The target is FAD assembly factor SdhE from Dyella solisilvae, or possibly one domain of it. The site is a largely helical surface that mixes exposed hydrophobic side chains with charged and polar ones, and the binder is an antibody Fv. No experiments stand behind what follows: structures and binding effects alike are computational predictions.

Target sequence: MEVLRTRLRALFKGVDSGDAQAIEERRTPVLQEILLWEFGDDFRQDAQFAPMVDALDKMLDANEGFREHFSLLVRKLTQK

Starting heavy and light chains: VH: QVKLQQSGAEFVKAGASVKLSCKTSGYDIEFFTMHWVKQSPGQGLEWIGEINNVKDTINYNQKFKGKATLTVDKSSSTAYMHLNSLTSEDSAVYYCTSQSLVGVSWGQGTTVTVSS VL: DIELTQSPLSLPVSLGDQASISCTSSQSLLDKKKVSFRHWYLQKPGQSPKLLIYTDSNRASGVPDRFSGSGSGTDFTLKISRVEAADLGIYFCSQYSEGSLTFGGGTKLEIK

Co-folded model of the target and the binder:
């Protein structure tokens, strides 16, 4: 967990990670880091990595409740 | 990576209550939604409810309102489900399952046997 | 509120056969607030459910490529191209949106 939080904070260096636009602009790399945390860093070379990122991205585009959940999660993970 | 360890089997009399636990490891429970699921033989899987620790919300399947109460102890990273007024219909295997945005993990299940 | 109708309830096969299992949601998924994660699980006797397919079509870690999933509208389908003994058990579909988790009734995949 602390490795994920460190990596996510690095994605928001110089910006407010509580800002909705900053989170939206970084959605893809945030999803990637969460997937790597869940499945291990070797998942980056797995054939399912890119399709899973795409599926999550589409789910967030299509579901307002999941977007809200995602934004709150990013804020909690990047807080001290 | 997330592991869910559930409490042991329960053998209780009708009318009693039971409190089941689900301890998490490999992550901090406050970043996930925890669900509870009932499985009776031949009945399949029934969702009981969820605690969304990201939004701090609790939602119940209407069928289980008044029967089940869900809580979390964040300091021990443990979810709990309290079942009251047990009947033979409550005899089942109960699972905790955590659903993150990206992953799903299941506990090993806790068997509850209610005797008359 | 949402029900999942899973079919068939029993699917007898010979090893090496192709198998197809489907789920249909009782409510339209076109409501923007109701778009949901749709998953497939395999449960073997005495075990908890094991994730096979994440979000319609993505195989979970360690799941062989003979398993495939697809979804369109209110319907989503699991296919097994060549059934092996390890694939026998009960398959469940699920649909998750915040505050609502629903399971299909299950499909028992068994030898003829």
């Amino acid at each position: 967990m602390e490795v994920l939080r460190t990596r996510l904070r690095a994605l928001f260096k110089g910006v407010d990670s509580g800002d909705a636009q900053a989170i939206e602009e970084r959605r893809t790399p945030v999803l990637q880091e969460i997937l790597l945390w869940e499945f291990g860093d070797d998942f980056r070379q797995d054939a399912q990595f890119a399709p899973m990122v795409d599926a999550l991205d589409k789910m967030l585009d299509a579901n307002e409740g999941f977007r809200e959940h995602f934004s709150l999660l990013v804020r909690k993970l990047t807080q001290k | 990576q997330v592991k869910l360890q559930q409490s042991g089997a329960e053998f209780v009399k009708a009318g009693a209550s039971v409190k089941l636990s689900c301890k998490t490891s490999g992550y901090d429970i406050e970043f996930f939604t925890m669900h509870w699921v009932k499985q009776s033989p031949g009945q399949g899987l029934e969702w009981i409810g969820e605690i969304n620790n990201v939004k701090d919300t609790i939602n119940y399947n209407q069928k289980f309102k008044g029967k089940a109460t869900l809580t979390v102890d964040k300091s021990s990273s443990t979810a709990y489900m309290h079942l009251n007024s047990l009947t033979s219909e409550d005899s089942a295997v109960y699972y905790c399952t955590s659903q993150s945005l990206v992953g799903v993990s299941w506990g090993q299940g806790t068997t509850v046997t209610v005797s008359s | 509120d949402i029900e999942l109708t899973q079919s068939p309830l029993s699917l007898p096969v010979s090893l090496g056969d192709q198998a197809s299992i489907s789920c249909t949601s009782s409510q339209s998924l076109l409501d923007k607030k109701k778009v949901s994660f749709r998953h497939w699980y395999l449960q073997k006797p005495g075990q908890s459910p094991k994730l096979l397919i994440y979000t319609d079509s993505n195989r979970a870690s360690g799941v062989p490529d003979r398993f495939s999933g697809s979804g369109s509208g209110t319907d989503f389908t699991l296919k097994i191209s060549r059934v092996e003994a390890a694939d026998l058990g009960i398959y469940f579909c699920s649909q998750y949106s915040e505050g609502s988790l629903t399971f299909g009734g299950g499909t028992k995949l068994e030898i003829k």

Residues are numbered sequentially along each chain, not by an antibody scheme. Each step makes substitutions in the parent, the best design up to that point, and is compared with it.

Step 1 pairs light-chain Y54F with S97K and ranks lower than the parent. Framework residue Y54 lies against target M52 and L56, whereas phenylalanine keeps only M52. In CDR-L3, S97 grazes the target and lysine finds no stable partner. Hydrogen bonds to target H69 and N63 also disappear elsewhere, and the cost cannot be assigned to either substitution.

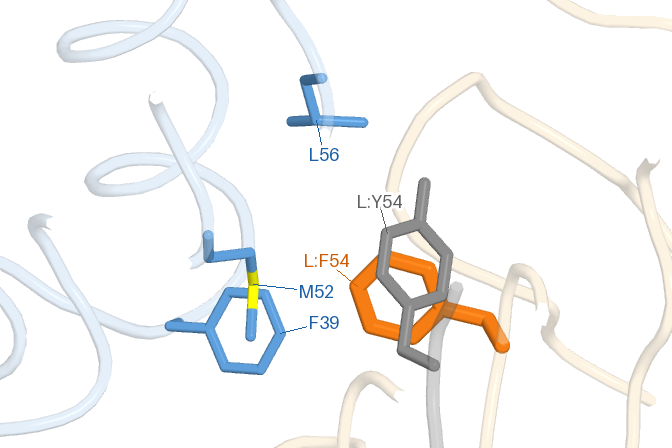
Light-chain Y54F beside target F39, M52 and L56, with the old side chain gray, the new one orange and target residues blue. The close-ups each come from a single predicted structure, whose polar contacts are dashed; some don't hold up in repeat predictions, and the text doesn't count them.

Step 2, heavy-chain V54P with light-chain Y96E, is predicted to be strongly deleterious. In the parent, V54 of CDR-H2 rests on target H69, L72 and L73, and Y96 of CDR-L3 on target F66. The variant cannot be placed reliably on the target. Proline may distort the loop, and glutamate would put a charge against a nonpolar ring.

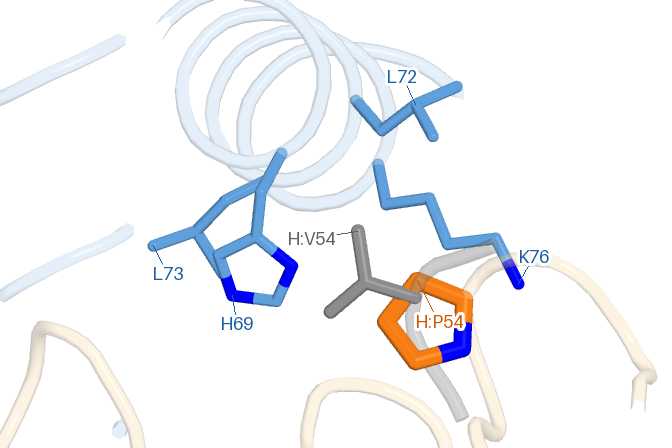
Heavy-chain V54P with target H69, L72, L73 and K76.

In step 3, light-chain Y96S alone is predicted to destabilize the complex. Serine makes no lasting contact where tyrosine meets target F66. Because this substitution stands alone, it suggests that covering F66 with a large, aromatic side chain is worthwhile.

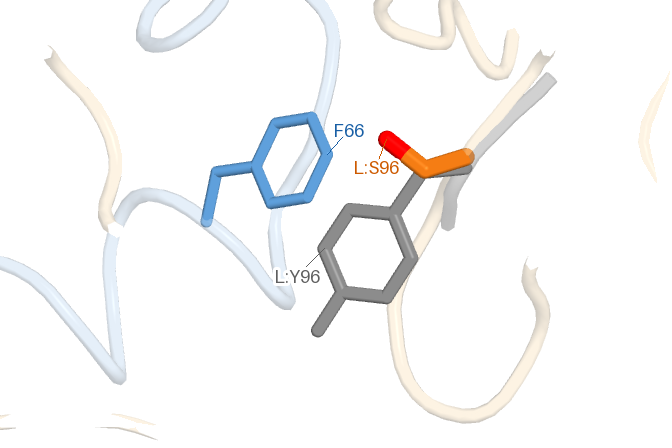
Light-chain Y96S with target F66.

With light-chain Y54K and S97A in step 4, predicted affinity falls. Lysine, like phenylalanine before it, touches target M52 but not L56, and alanine loses the faint contacts of S97. Heavy-chain K55 also gives up its salt bridge to target E68. Tyrosine may fit position 54 best, although both replacements come with a change at 97.

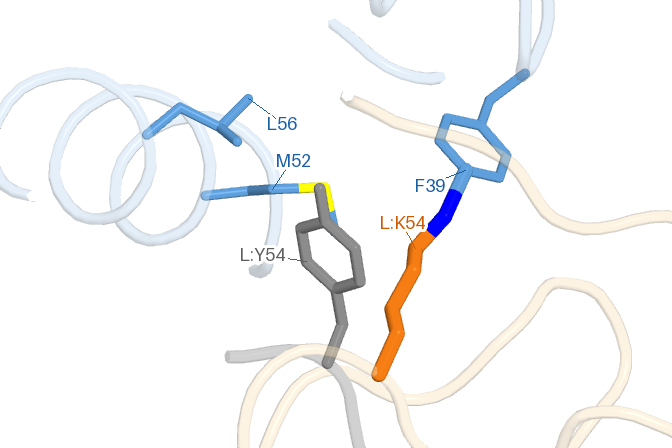
Light-chain Y54K with target F39, M52 and L56.

Step 5 combines heavy-chain D28F and V54T and comes out far behind in the prediction. D28 in CDR-H1 only brushes target M1, while threonine keeps the shape of V54 but brings a hydroxyl toward target L72 and L73. That patch may prefer a nonpolar partner, but the model gives no dependable binding arrangement in which to check this.

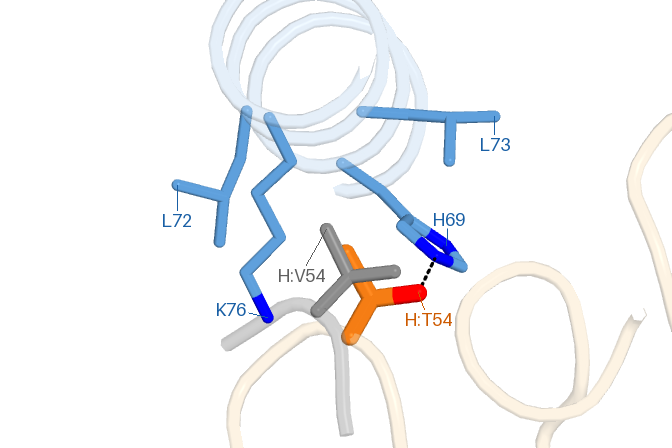
Heavy-chain V54T with target H69, L72, L73 and K76.

Heavy-chain E30I and light-chain E98K, in step 6, rank much lower. Both glutamates sit at the margin, E30 of CDR-H1 near target K76 and E98 of CDR-L3 near target G65 and F66. Such faint contacts do not explain why the docking becomes unreliable. The large shift toward positive charge is one possible cause.

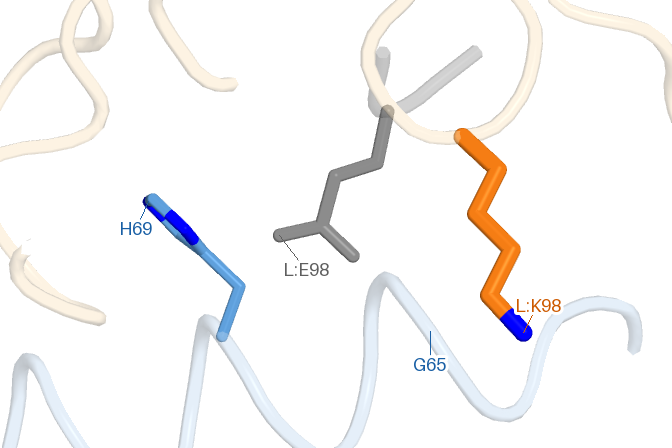
Light-chain E98K with target G65 and H69.

Step 7, heavy-chain G103I, is predicted to stabilize the complex and becomes the parent. Glycine in CDR-H3 hardly reaches target E38, whereas isoleucine lies against both E38 and F39. Filling this space with a hydrophobic side chain apparently outweighs the contacts that neighbouring heavy-chain V102 loses with target I34 and E38.

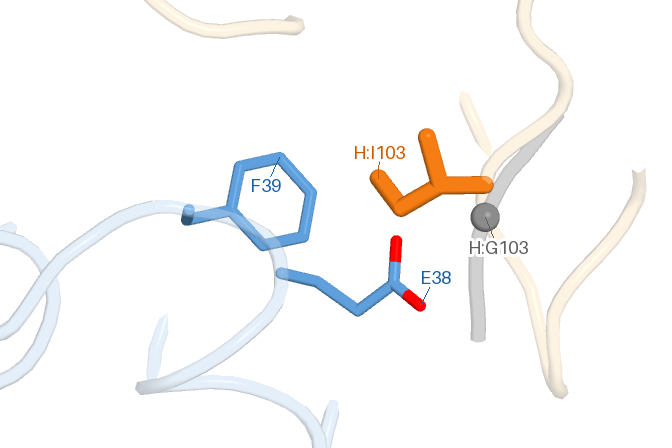
Heavy-chain G103I with target E38 and F39.

In step 8, heavy-chain F31V with I103M is predicted to be neutral, so the parent stays. F31 in CDR-H1 spans target M1, L73, K76 and L77, and valine retains only M1 and L73. Methionine keeps the packing on target E38 and F39 and adds a backbone hydrogen bond to E38. Either both substitutions are tolerated or their effects cancel.

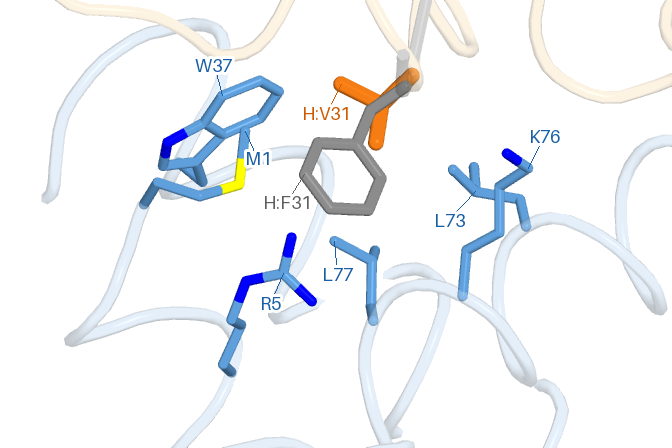
Heavy-chain F31V with target M1, R5, W37, L73, K76 and L77.

Step 9 makes light-chain V35A and S36T in CDR-L1, comes out ahead in the prediction and is carried forward. Alanine preserves valine's contacts with target M59 and A62, and its backbone forms a hydrogen bond to target N63 that the parent lacks. Position 36 skims M59 both before and after. The smaller side chain at 35 may let the loop settle closer, though the pair is not separated and heavy-chain S100 loses its hydrogen bond to target E38.

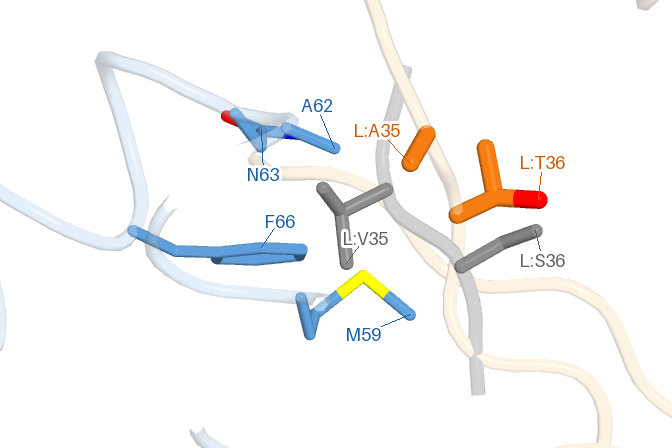
Light-chain V35A and S36T with target M59, A62, N63 and F66.

Heavy-chain Y27R with light-chain T55V and S97T, in step 10, ranks level with the parent and is not kept. In CDR-H1, arginine loses tyrosine's contact with target M1 but stays on W37 and hydrogen-bonds to its backbone. V55 in CDR-L2 firms up a contact with target A55, and T97 bonds to target N63. Losses elsewhere, at target W37 and F39, may offset these gains.

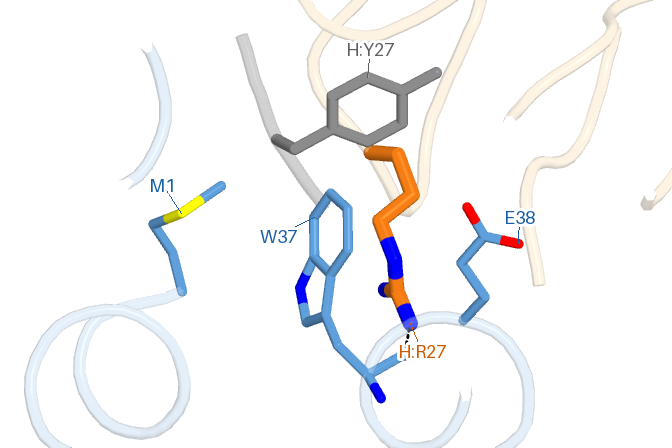
Heavy-chain Y27R with target M1, W37 and E38.

Step 11, heavy-chain E30W, is predicted to be deleterious. In this parent the backbone of E30 hydrogen-bonds to target K76. Tryptophan loses that bond and only grazes target R5 and K76. An acid probably suits this basic edge better than a hydrophobic group, which also fits the outcome of the step containing E30I.

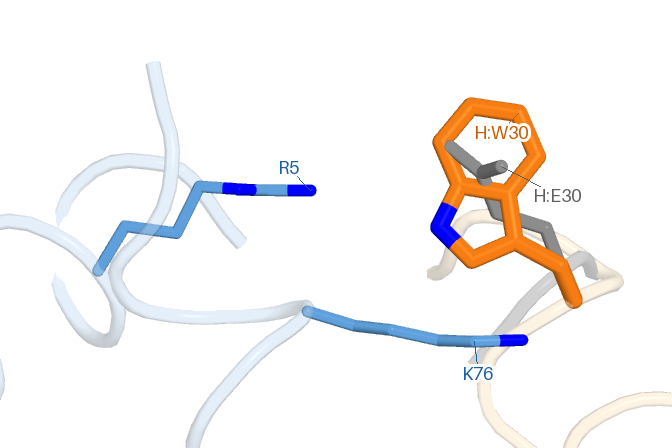
Heavy-chain E30W with target R5 and K76.

Step 12 brings heavy-chain Y27E together with light-chain N58F and E98Y, and predicted affinity rises, making this the parent. In CDR-L2, N58 touches only target M52, while phenylalanine covers Q48, P51, M52 and A55. Tyrosine at 98 turns a glancing contact into packing against target G65, F66 and H69. E27 keeps target W37 but loses M1, and heavy-chain S100 and the L101 backbone gain hydrogen bonds to target E38. The rings lying on helical surface are a plausible source of the gain, but no substitution is isolated.

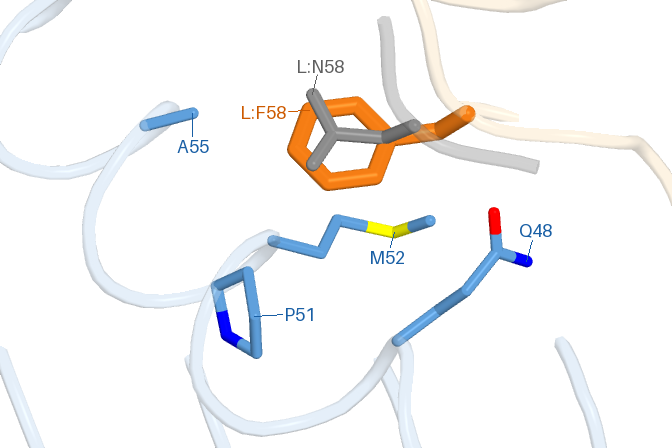
Light-chain N58F with target Q48, P51, M52 and A55.

In step 13, heavy-chain F31E and S100T with light-chain Y98N rank lower. E31 trades contact with target K76 for a salt bridge to R5, and T100 in CDR-H3 keeps the bond to target E38 while adding packing on W37 and E38. N98 loses all of tyrosine's steady contacts. The additions seem not to make up for removing the rings.

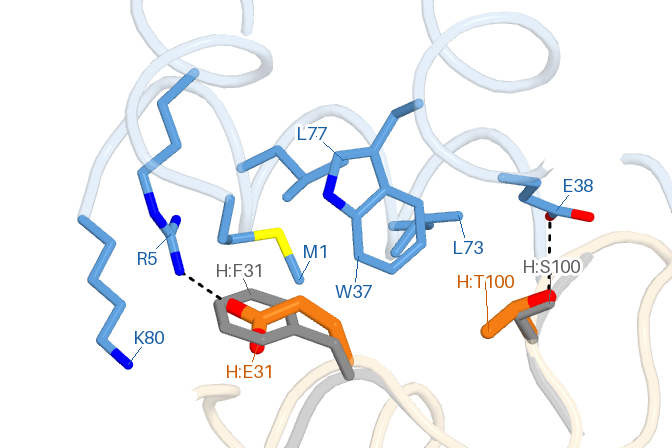
Heavy-chain F31E and S100T with target M1, R5, W37, E38, L73, L77 and K80.

Step 14, heavy-chain F31P with light-chain S57G, comes out behind in the prediction. Proline touches target M1 and W37 but leaves L73, K76 and L77, and the backbones of heavy-chain E30 and N53 lose their bonds to K76. Position 57 in CDR-L2 only brushes target Q48 either way, so proline is the likelier cause, though this is not established.

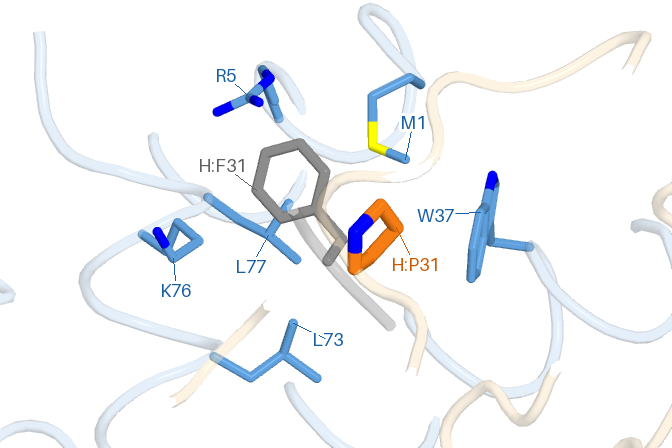
Heavy-chain F31P with target M1, R5, W37, L73, K76 and L77.

Heavy-chain F32N with light-chain R59Y and S97Y, in step 15, leaves predicted affinity about unchanged, and the parent stays. Asparagine in CDR-H1 gives up phenylalanine's contact with target W37. Position 59 in CDR-L2 bonds to target Q48 through its backbone, which tyrosine does equally, and Y97 exchanges a hydrogen bond to target N63 for packing against it.

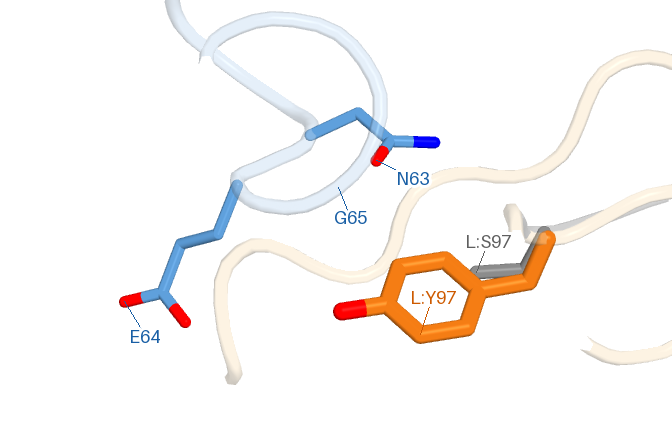
Light-chain S97Y with target N63, E64 and G65.

The best design overall is that of step 12, which ranks far higher than the start and has a confidently predicted interface. It carries heavy-chain Y27E and G103I, and light-chain V35A, S36T, N58F and E98Y.

Its sequences: VH: QVKLQQSGAEFVKAGASVKLSCKTSGEDIEFFTMHWVKQSPGQGLEWIGEINNVKDTINYNQKFKGKATLTVDKSSSTAYMHLNSLTSEDSAVYYCTSQSLVIVSWGQGTTVTVSS VL: DIELTQSPLSLPVSLGDQASISCTSSQSLLDKKKATFRHWYLQKPGQSPKLLIYTDSFRASGVPDRFSGSGSGTDFTLKISRVEAADLGIYFCSQYSYGSLTFGGGTKLEIK

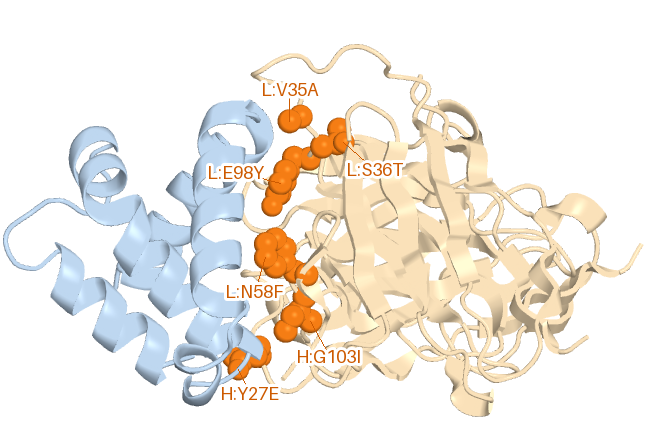
The whole final complex, with the target pale blue, the binder pale orange and side chains that differ from the start as orange spheres.

The predictions favor a binder that covers this target's exposed hydrophobic surface. The single-substitution evidence supports a hydrophobic side chain at heavy-chain 103 against target E38 and F39, glutamate at heavy-chain 30 beside target K76, and tyrosine over serine at light-chain 96. Combined substitutions point, less firmly, to aromatics at light-chain 58 over target P51, M52 and A55 and at light-chain 98 over target G65, F66 and H69. They also suggest a small residue at light-chain 35, tyrosine at light-chain 54, valine at heavy-chain 54, and phenylalanine or perhaps valine at heavy-chain 31. Around this packing, the modelled CDR-H3 hydrogen-bonds to target E38 and heavy-chain K55 pairs with target E68.

The predictions argue against proline at heavy-chain 31 or 54, bulky hydrophobic residues at heavy-chain 30, and charged or small polar residues in place of the tyrosines near target F66. Heavy-chain 27 appears more tolerant, and extra contacts alone do not guarantee a higher rank.